The target was a Uma2 family endonuclease from Pseudomonadota.

Target sequence: MTNVLILPPDWVCEILSPSTAQKDRVVKLPIYARYGVPFVWIVDPLAQTLEAFELQQGRWTLIATLKDDDAVAVPPFDAVTFSLADLWS

Starting minibinder sequence: GRILVILYSPSSNASKRARIAKKIARIVVKTEGLEDVPPLKIEEFYEFTSSEFMVVVVVEKER

Structure prediction before any mutation:
């Protein structure tokens, strides 16, 4: 499957690895902002964290930082609540 | 339709990241009310702008 990203995503979730963590934040977030992606989640399985960003006037606003077993009800999917611990098991 | 993308590195220990990606995808599908949508509406795609990543859920929400 190739070249399916024809329109900008409405939401991007980056799941980090140790070797890509800085690249995902430093390189990719500006690209997503250029394409107008309104929401980004960054999930770090090693740190067991979720960071949520909202694009506001071309800039990323950190709207949530969650860890371990925190309840997650974060835009754009804040109609559902789940335990962050569900991701680590 | 909405375009929802989950990205993870295919490098070592990628199976754990893939499992997390699938769990997030299932939560997102439930949130969007697409649980009864055939699996064909949830697709995996590769993003060619980053050779280090394997991505995907694309969920197309009906109007």
């Amino acid at each position: 499957m190739t070249n399916v990203l024809i329109l900008p995503p409405d939401w991007v979730c980056e799941i980090l690895s140790p070797s890509t963590a800085q690249k995902d934040r430093v390189v990719k977030l500006p690209i997503y902002a250029r394409y107008g992606v309104p929401f980004v989640w960054i999930v770090d399985p090693l740190a067991q964290t979720l960071e949520a960003f909202e694009l506001q006037q071309g800039r990323w606003t950190l709207i949530a930082t969650l860890k371990d077993d925190d309840a997650v009800a974060v835009p754009p999917f804040d109609a559902v609540t789940f335990s962050l611990a569900d991701l680590w098991s | 339709g909405r375009i929802l993308v989950i990205l993870y590195s295919p490098s070592s220990n990628a199976s754990k990241r893939a499992r997390i990606a699938k769990k997030i995808a299932r939560i997102v599908v439930k949130t969007e009310g697409l649980e009864d949508v055939p699996p064909l509406k949830i697709e995996e795609f590769y993003e060619f702008t980053s050779s280090e990543f394997m991505v995907v859920v694309v969920v197309e929400k009906e109007r």

All structures and binding changes were computed predictions, and none was checked by measurement.

Design 1 carried p.Arg17His, p.Val28Ser and p.Phe53Tyr, and the predicted change in binding was a decrease. In the binder's helix, His17 kept the arginine's contacts with target Ile15 and Ser17 and added Pro45. Val28 had rested against target Trp11 and Phe77, but the small, polar serine reached only Phe77, while Tyr53 lost target Lys28. Poorer cover of the aromatic pair may have contributed. The starting binder remained the parent sequence.

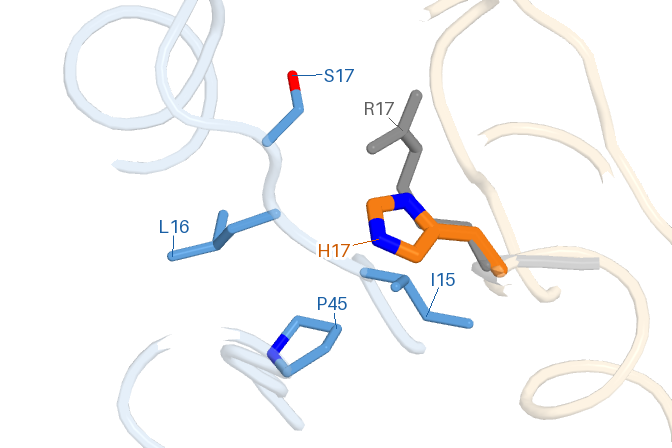
The p.Arg17His substitution, old side chain gray and new orange, with target Ile15, Leu16, Ser17 and Pro45 in blue. In every panel, a dashed line is a polar contact in that particular model; a bond that most other predictions lack is treated as absent in the text.

Design 2 combined p.Ile3Ser, p.Ile20Leu and p.Lys23Trp, and its modelled interaction was far weaker than that of the parent sequence. Ile3 had touched target Leu7 and Pro9, Ile20 had sat among target Ile15, Pro45, Leu87 and Trp88, and Lys23 had hydrogen-bonded to target Asp86 and Ser89. The variant could not be placed reliably, so its contacts were unknown, and it was dropped.

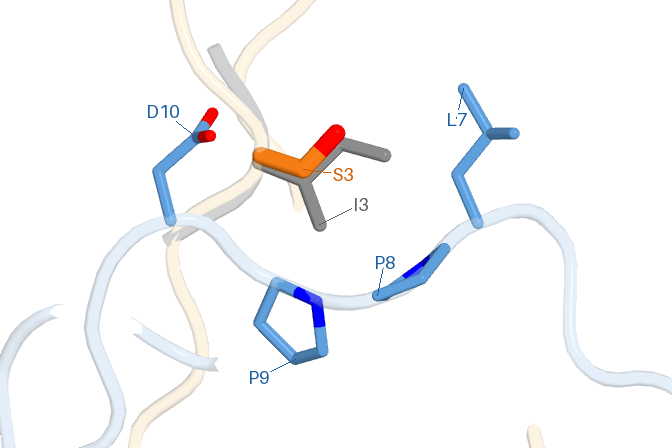
The p.Ile3Ser substitution with target Leu7, Pro8, Pro9 and Asp10.

In design 3, with p.Leu4Asn, p.Ala21Ile and p.Ile27Glu, predicted binding fell sharply. Asn4 lost the leucine's hold on target Trp11 and Phe77, and Glu27 brought a charge against target Phe82. Although Ile21 reached target Ile15 more fully, the binder shifted and its Ile3 lost backbone pairing with target Asp10. Polar groups probably suited this aromatic surface poorly. Nothing was kept.

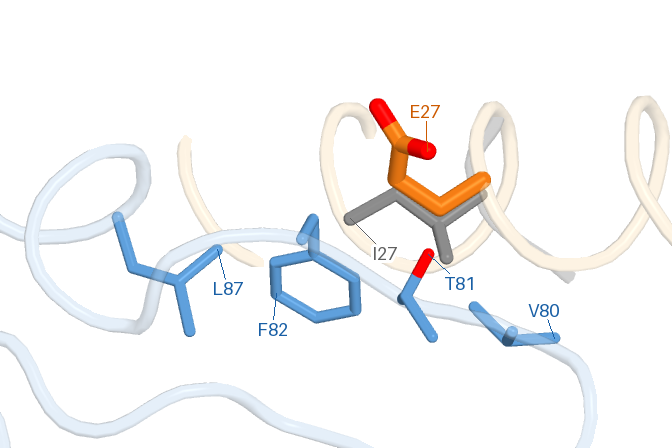
The p.Ile27Glu substitution with target Val80, Thr81, Phe82 and Leu87.

With p.Ile6Gln, p.Glu47Asp and p.Phe53Met in design 4, the computed association seemed to deteriorate. Ile6 had nestled against target Trp11, Cys13 and Ile15, whereas Gln6 hydrogen-bonded to target Tyr32 and the Cys13 backbone in a shifted pose. Met53 lost target Lys28, which Asp47 only grazed. Hydrogen bonds may have been a poor exchange for nonpolar packing, and the parent sequence stood.

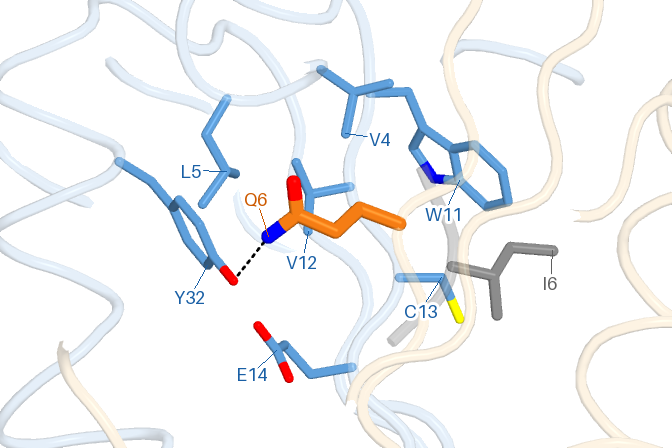
The p.Ile6Gln substitution with target residues including Trp11, Cys13 and Tyr32.

Design 5 introduced p.Ile6Tyr, p.Arg17Asn and p.Phe48Tyr; the binder was expected to bind less readily. The pose moved, and Tyr6 lay against target Leu5 instead of Trp11, Cys13 and Ile15, suggesting that the ring did not fit the isoleucine's site. Asn17 traded target Ser17 for a hydrogen bond to the Leu16 backbone, and Tyr48 made no lasting contact. The set was discarded.

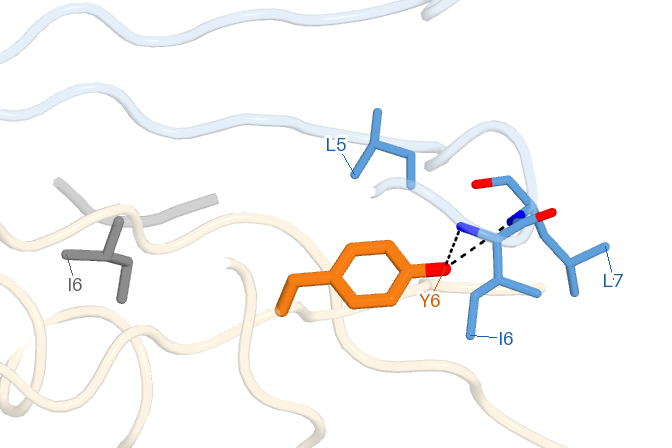
The p.Ile6Tyr substitution with target Leu5, Ile6 and Leu7, the old binder overlaid on the new pose.

Design 6, with p.Arg2Asn, p.Glu44Val and p.Phe53Asn, was predicted to be a comparable hit to the parent sequence, which was retained. Binder position 2 only skimmed the target before and after, and position 44 stayed clear. Asn53 gave up target Lys28 without evident cost, so that contact probably did not explain the declines in designs 1 and 4.

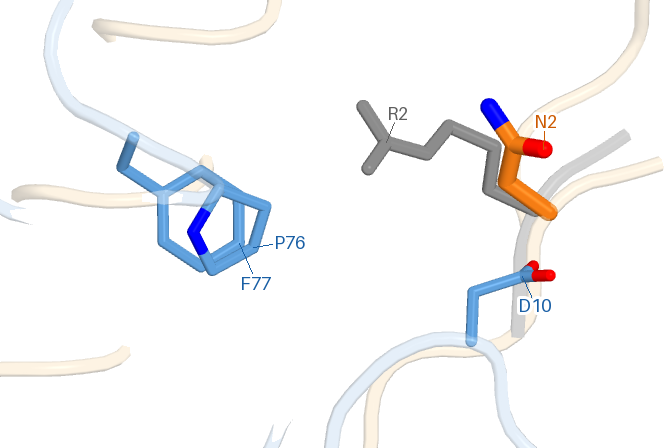
The p.Arg2Asn substitution with target Asp10, Pro76 and Phe77.

For p.Ile3Val, p.Glu32Leu and p.Phe48His in design 7, essentially no binding change was predicted. Val3 preserved the packing against target Leu7 and Pro9 and the hydrogen bonds to Asp10, which came from the binder's backbone. Leu32 met target Phe77 as the glutamate had, and His48 lost only a glancing contact with target Thr2. The parent sequence was unchanged.

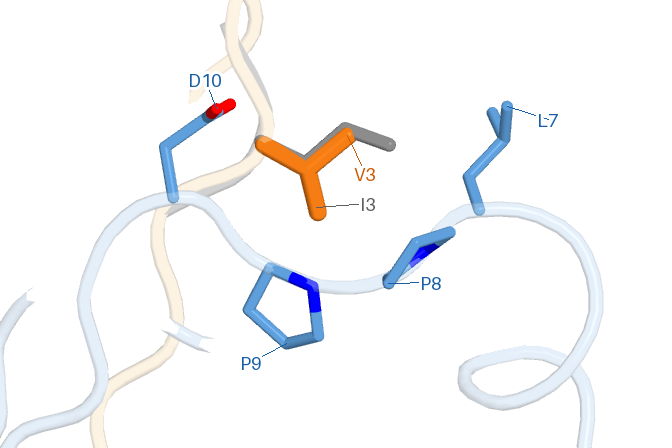
The p.Ile3Val substitution with target Leu7, Pro8, Pro9 and Asp10.

Design 8 combined p.Ile3Thr, p.Leu4Phe and p.Ile42Val, and its modelled interaction gained strength over the parent sequence. Phe4 kept target Trp11 and Phe77 and also reached Asp10. Thr3 lost target Leu7 but held the backbone bonds to Asp10, and position 42 remained outside the interface. Elsewhere, binder Glu47 formed a salt bridge with target Lys28, while nearing the like-charged Glu14. A broader ring against the aromatic pair plausibly helped, though its effect was not isolated. All three substitutions entered the parent sequence.

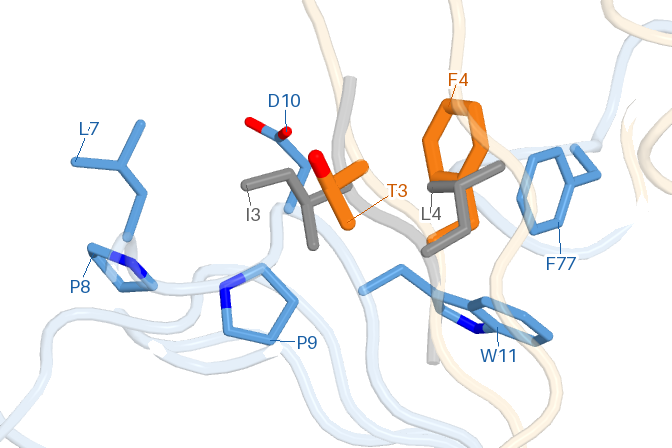
The p.Ile3Thr and p.Leu4Phe substitutions with target Leu7, Pro9, Asp10, Trp11 and Phe77.

In design 9, with p.Ile20Phe, p.Ala21Leu and p.Glu52Ser, predicted binding went down steeply. Phe20 retained target Ile15 and Leu87 but lost Pro45 and Trp88, Leu21 made no stable contact, and binder Arg17 came away from target Ile15 and Ser17. The bulkier residues may have kept the helix from seating. Gains elsewhere, including a hydrogen bond from Ser52 to target Lys28, did not compensate, and the design was dropped.

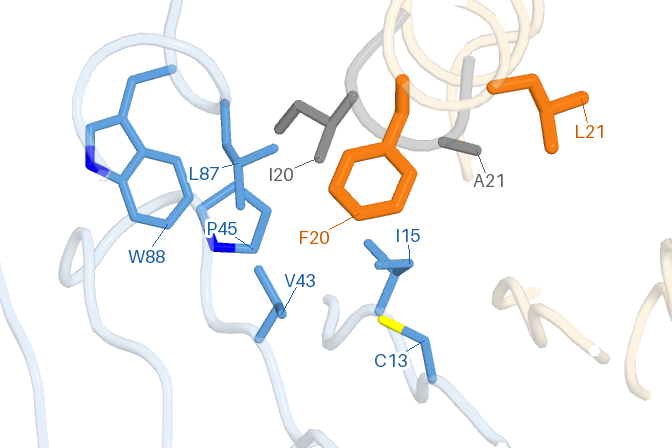
The p.Ile20Phe and p.Ala21Leu substitutions with target Ile15, Pro45, Leu87 and Trp88.

With p.Tyr8Phe, p.Arg19Lys and p.Ile24Leu in design 10, the computed association appeared to weaken. Phe8 still brushed target Ile15, and Lys19 kept the hydrogen bond to the backbone of target Ser89. Leu24 held target Leu87 but exchanged Trp11 and Ile15 for Trp41, and the binder's Glu47 salt bridge disappeared. Side-chain branching may therefore have mattered even at equal size. None was carried forward.

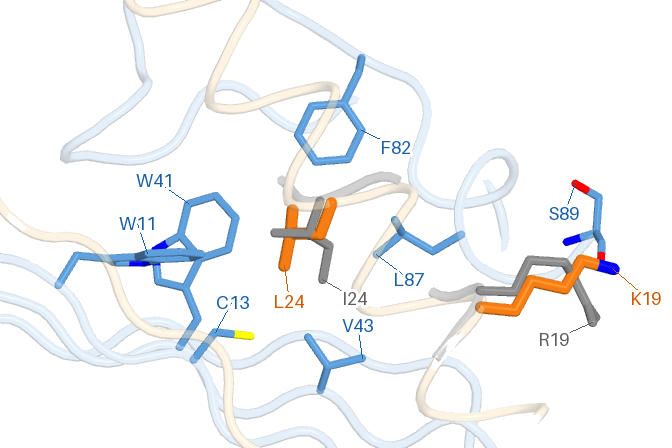
The p.Ile24Leu and p.Arg19Lys substitutions with target Trp11, Trp41, Leu87 and Ser89.

Design 11 introduced p.Phe4Ser, p.Tyr8Trp and p.Glu52Gln; the binder was expected to bind far less readily. No dependable arrangement of the complex emerged. Binder Tyr8 and Glu52 had been marginal to the interface, so removing the Phe4 ring from target Asp10, Trp11 and Phe77 was the likeliest cause, though unproven. The parent sequence stood.

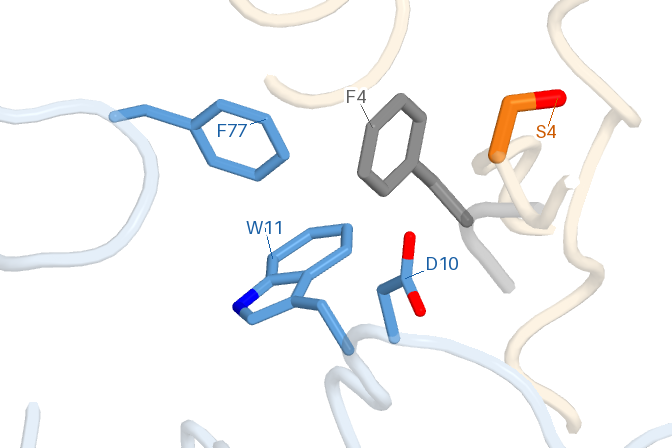
The p.Phe4Ser substitution with target Asp10, Trp11 and Phe77.

Design 12, with p.Thr31Val, p.Val59Ile and p.Glu62Leu, was predicted to be a stronger hit than the parent sequence. Val31 touched target Phe77 and Val80 as the threonine had, but a methyl in place of a hydroxyl may have suited those nonpolar neighbours better. Binder positions 59 and 62 stayed off the target, and Thr49 lost target Ile31, so the contacts alone did not explain the gain. All three substitutions joined the parent sequence.

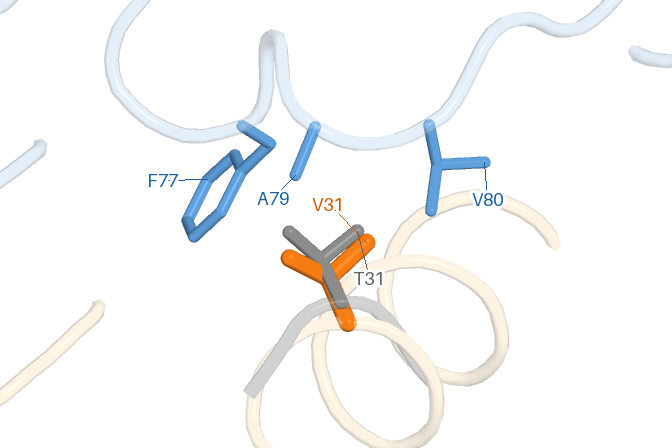
The p.Thr31Val substitution with target Phe77, Ala79 and Val80.

For p.Thr3Met, p.Lys16Trp and p.Val31Tyr in design 13, the predicted change in binding was a decrease. Met3 added packing against target Leu7 and Pro9, and Trp16 against target Pro45 and Leu46. Tyr31 kept the valine's partners and added target Ala79 and a hydrogen bond to the Pro76 backbone. These gains left the decline unexplained, and the larger residues were not kept.

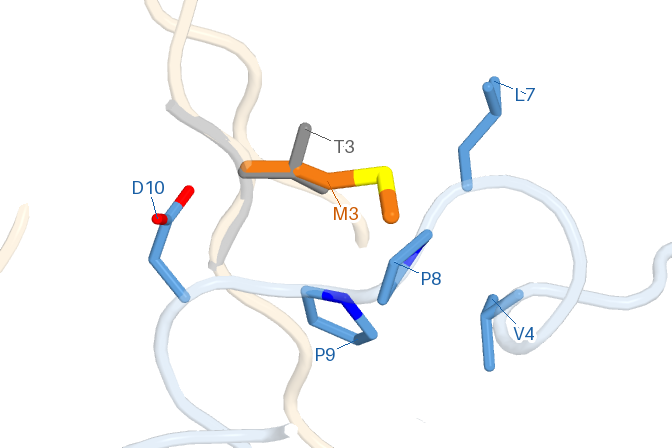
The p.Thr3Met substitution with target Val4, Leu7, Pro8, Pro9 and Asp10.

Design 14 combined p.Ile27Val, p.Val28Glu and p.Glu52Asp, and its modelled interaction lost much strength against the parent sequence. Val27 still met target Phe82, and Asp52 remained peripheral. Glu28 took the valine's place against target Trp11 and Phe77, where shielding a carboxylate from water was probably costly. That reading agreed with the serine in design 1, although neither substitution was tested alone. The set was discarded.

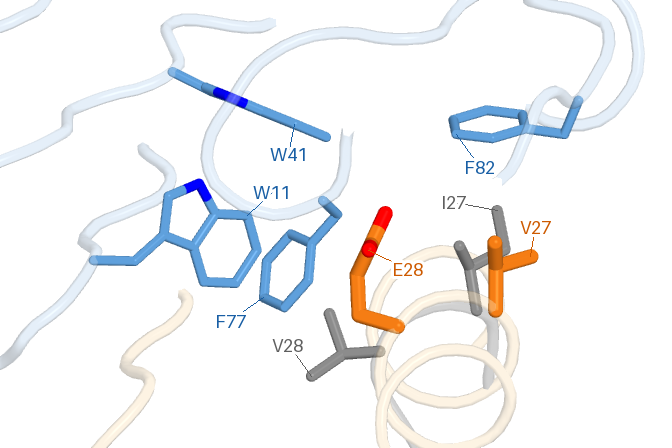
The p.Val28Glu and p.Ile27Val substitutions with target Trp11, Trp41, Phe77 and Phe82.

In design 15, with p.Glu43Pro, p.Tyr46Ser and p.Glu52Arg, predicted binding went down. Only Glu52 had even grazed the target, at Ser19 and Thr20, and no new residue made a lasting contact, so the interface offered little explanation. A proline and the loss of an aromatic residue may have unsettled the binder's second strand. The parent sequence was retained.

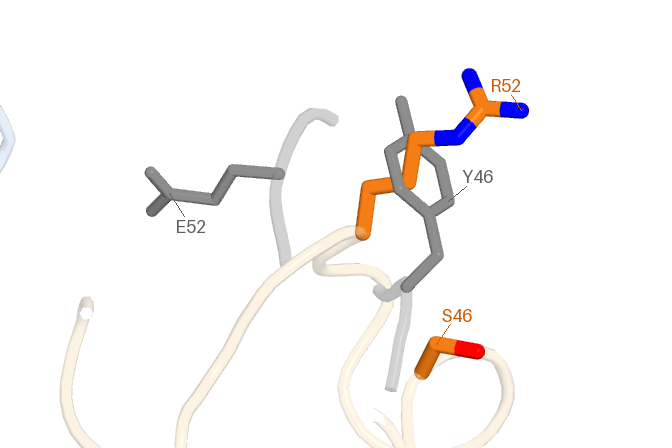
The p.Glu52Arg and p.Tyr46Ser substitutions, the old binder overlaid on the new pose, with no target residue near enough to draw.

With p.Phe4Leu, p.Arg17Met and p.Ser50Trp in design 16, the computed association seemed to deteriorate greatly. Leu4 kept target Trp11 and Phe77 but lost Asp10, and Met17 kept target Ser17 but lost Ile15. Trp50 found new contacts with target Val27 and Ile31. Leucine had served at position 4 in the starting binder, so that reversal may not have accounted for the whole fall. Nothing was kept.

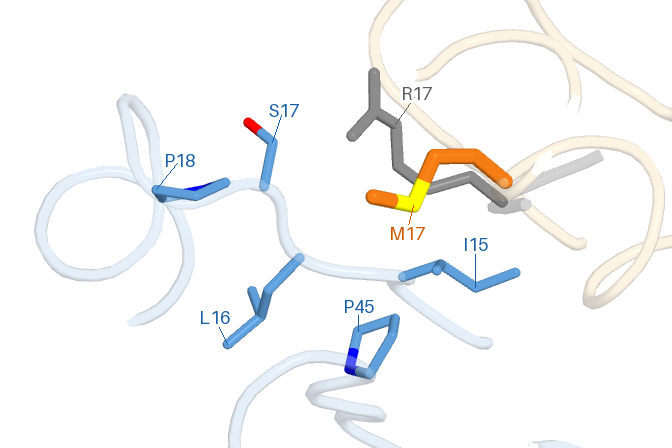
The p.Arg17Met substitution with target Ile15, Leu16, Ser17, Pro18 and Pro45.

Design 12 was the best overall, with predicted binding far better than at the start. It carried p.Ile3Thr, p.Leu4Phe, p.Thr31Val, p.Ile42Val, p.Val59Ile and p.Glu62Leu.

Final sequence: GRTFVILYSPSSNASKRARIAKKIARIVVKVEGLEDVPPLKVEEFYEFTSSEFMVVVVIEKLR

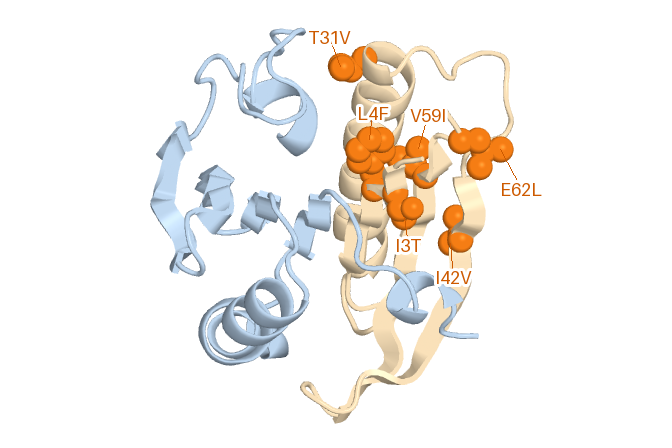
The final complex, target pale blue and binder pale orange, with side chains that differ from the start as orange spheres.

The predictions favored a binder that paired a strand with the target and laid a helix over the adjoining hydrophobic surface. Binder positions 3, 5 and 7 supplied backbone hydrogen bonds to target Asp10, Trp11, Cys13 and Ile15, with isoleucine, valine or threonine accepted at 3. Between them, the preferred residues were phenylalanine at 4, against target Trp11 and Phe77, and isoleucine at 6.

On the helix, the models favored branched nonpolar side chains: isoleucine at 20, 24 and 27, over the surface around target Ile15, Leu87 and Phe82, and valine at 28 and 31, beside target Phe77. At the rim, binder Arg17 lay against target Ile15 and Ser17, Arg19 and Lys23 hydrogen-bonded to the target's C-terminal end, and Glu47 paired with target Lys28.

Because substitutions always came in groups, each preference was an inference. The predictions argued against polar or charged residues at binder positions 4, 6, 27 and 28, against aromatic rings at 6, 20 and 31, and against adding bulk merely to gain contacts.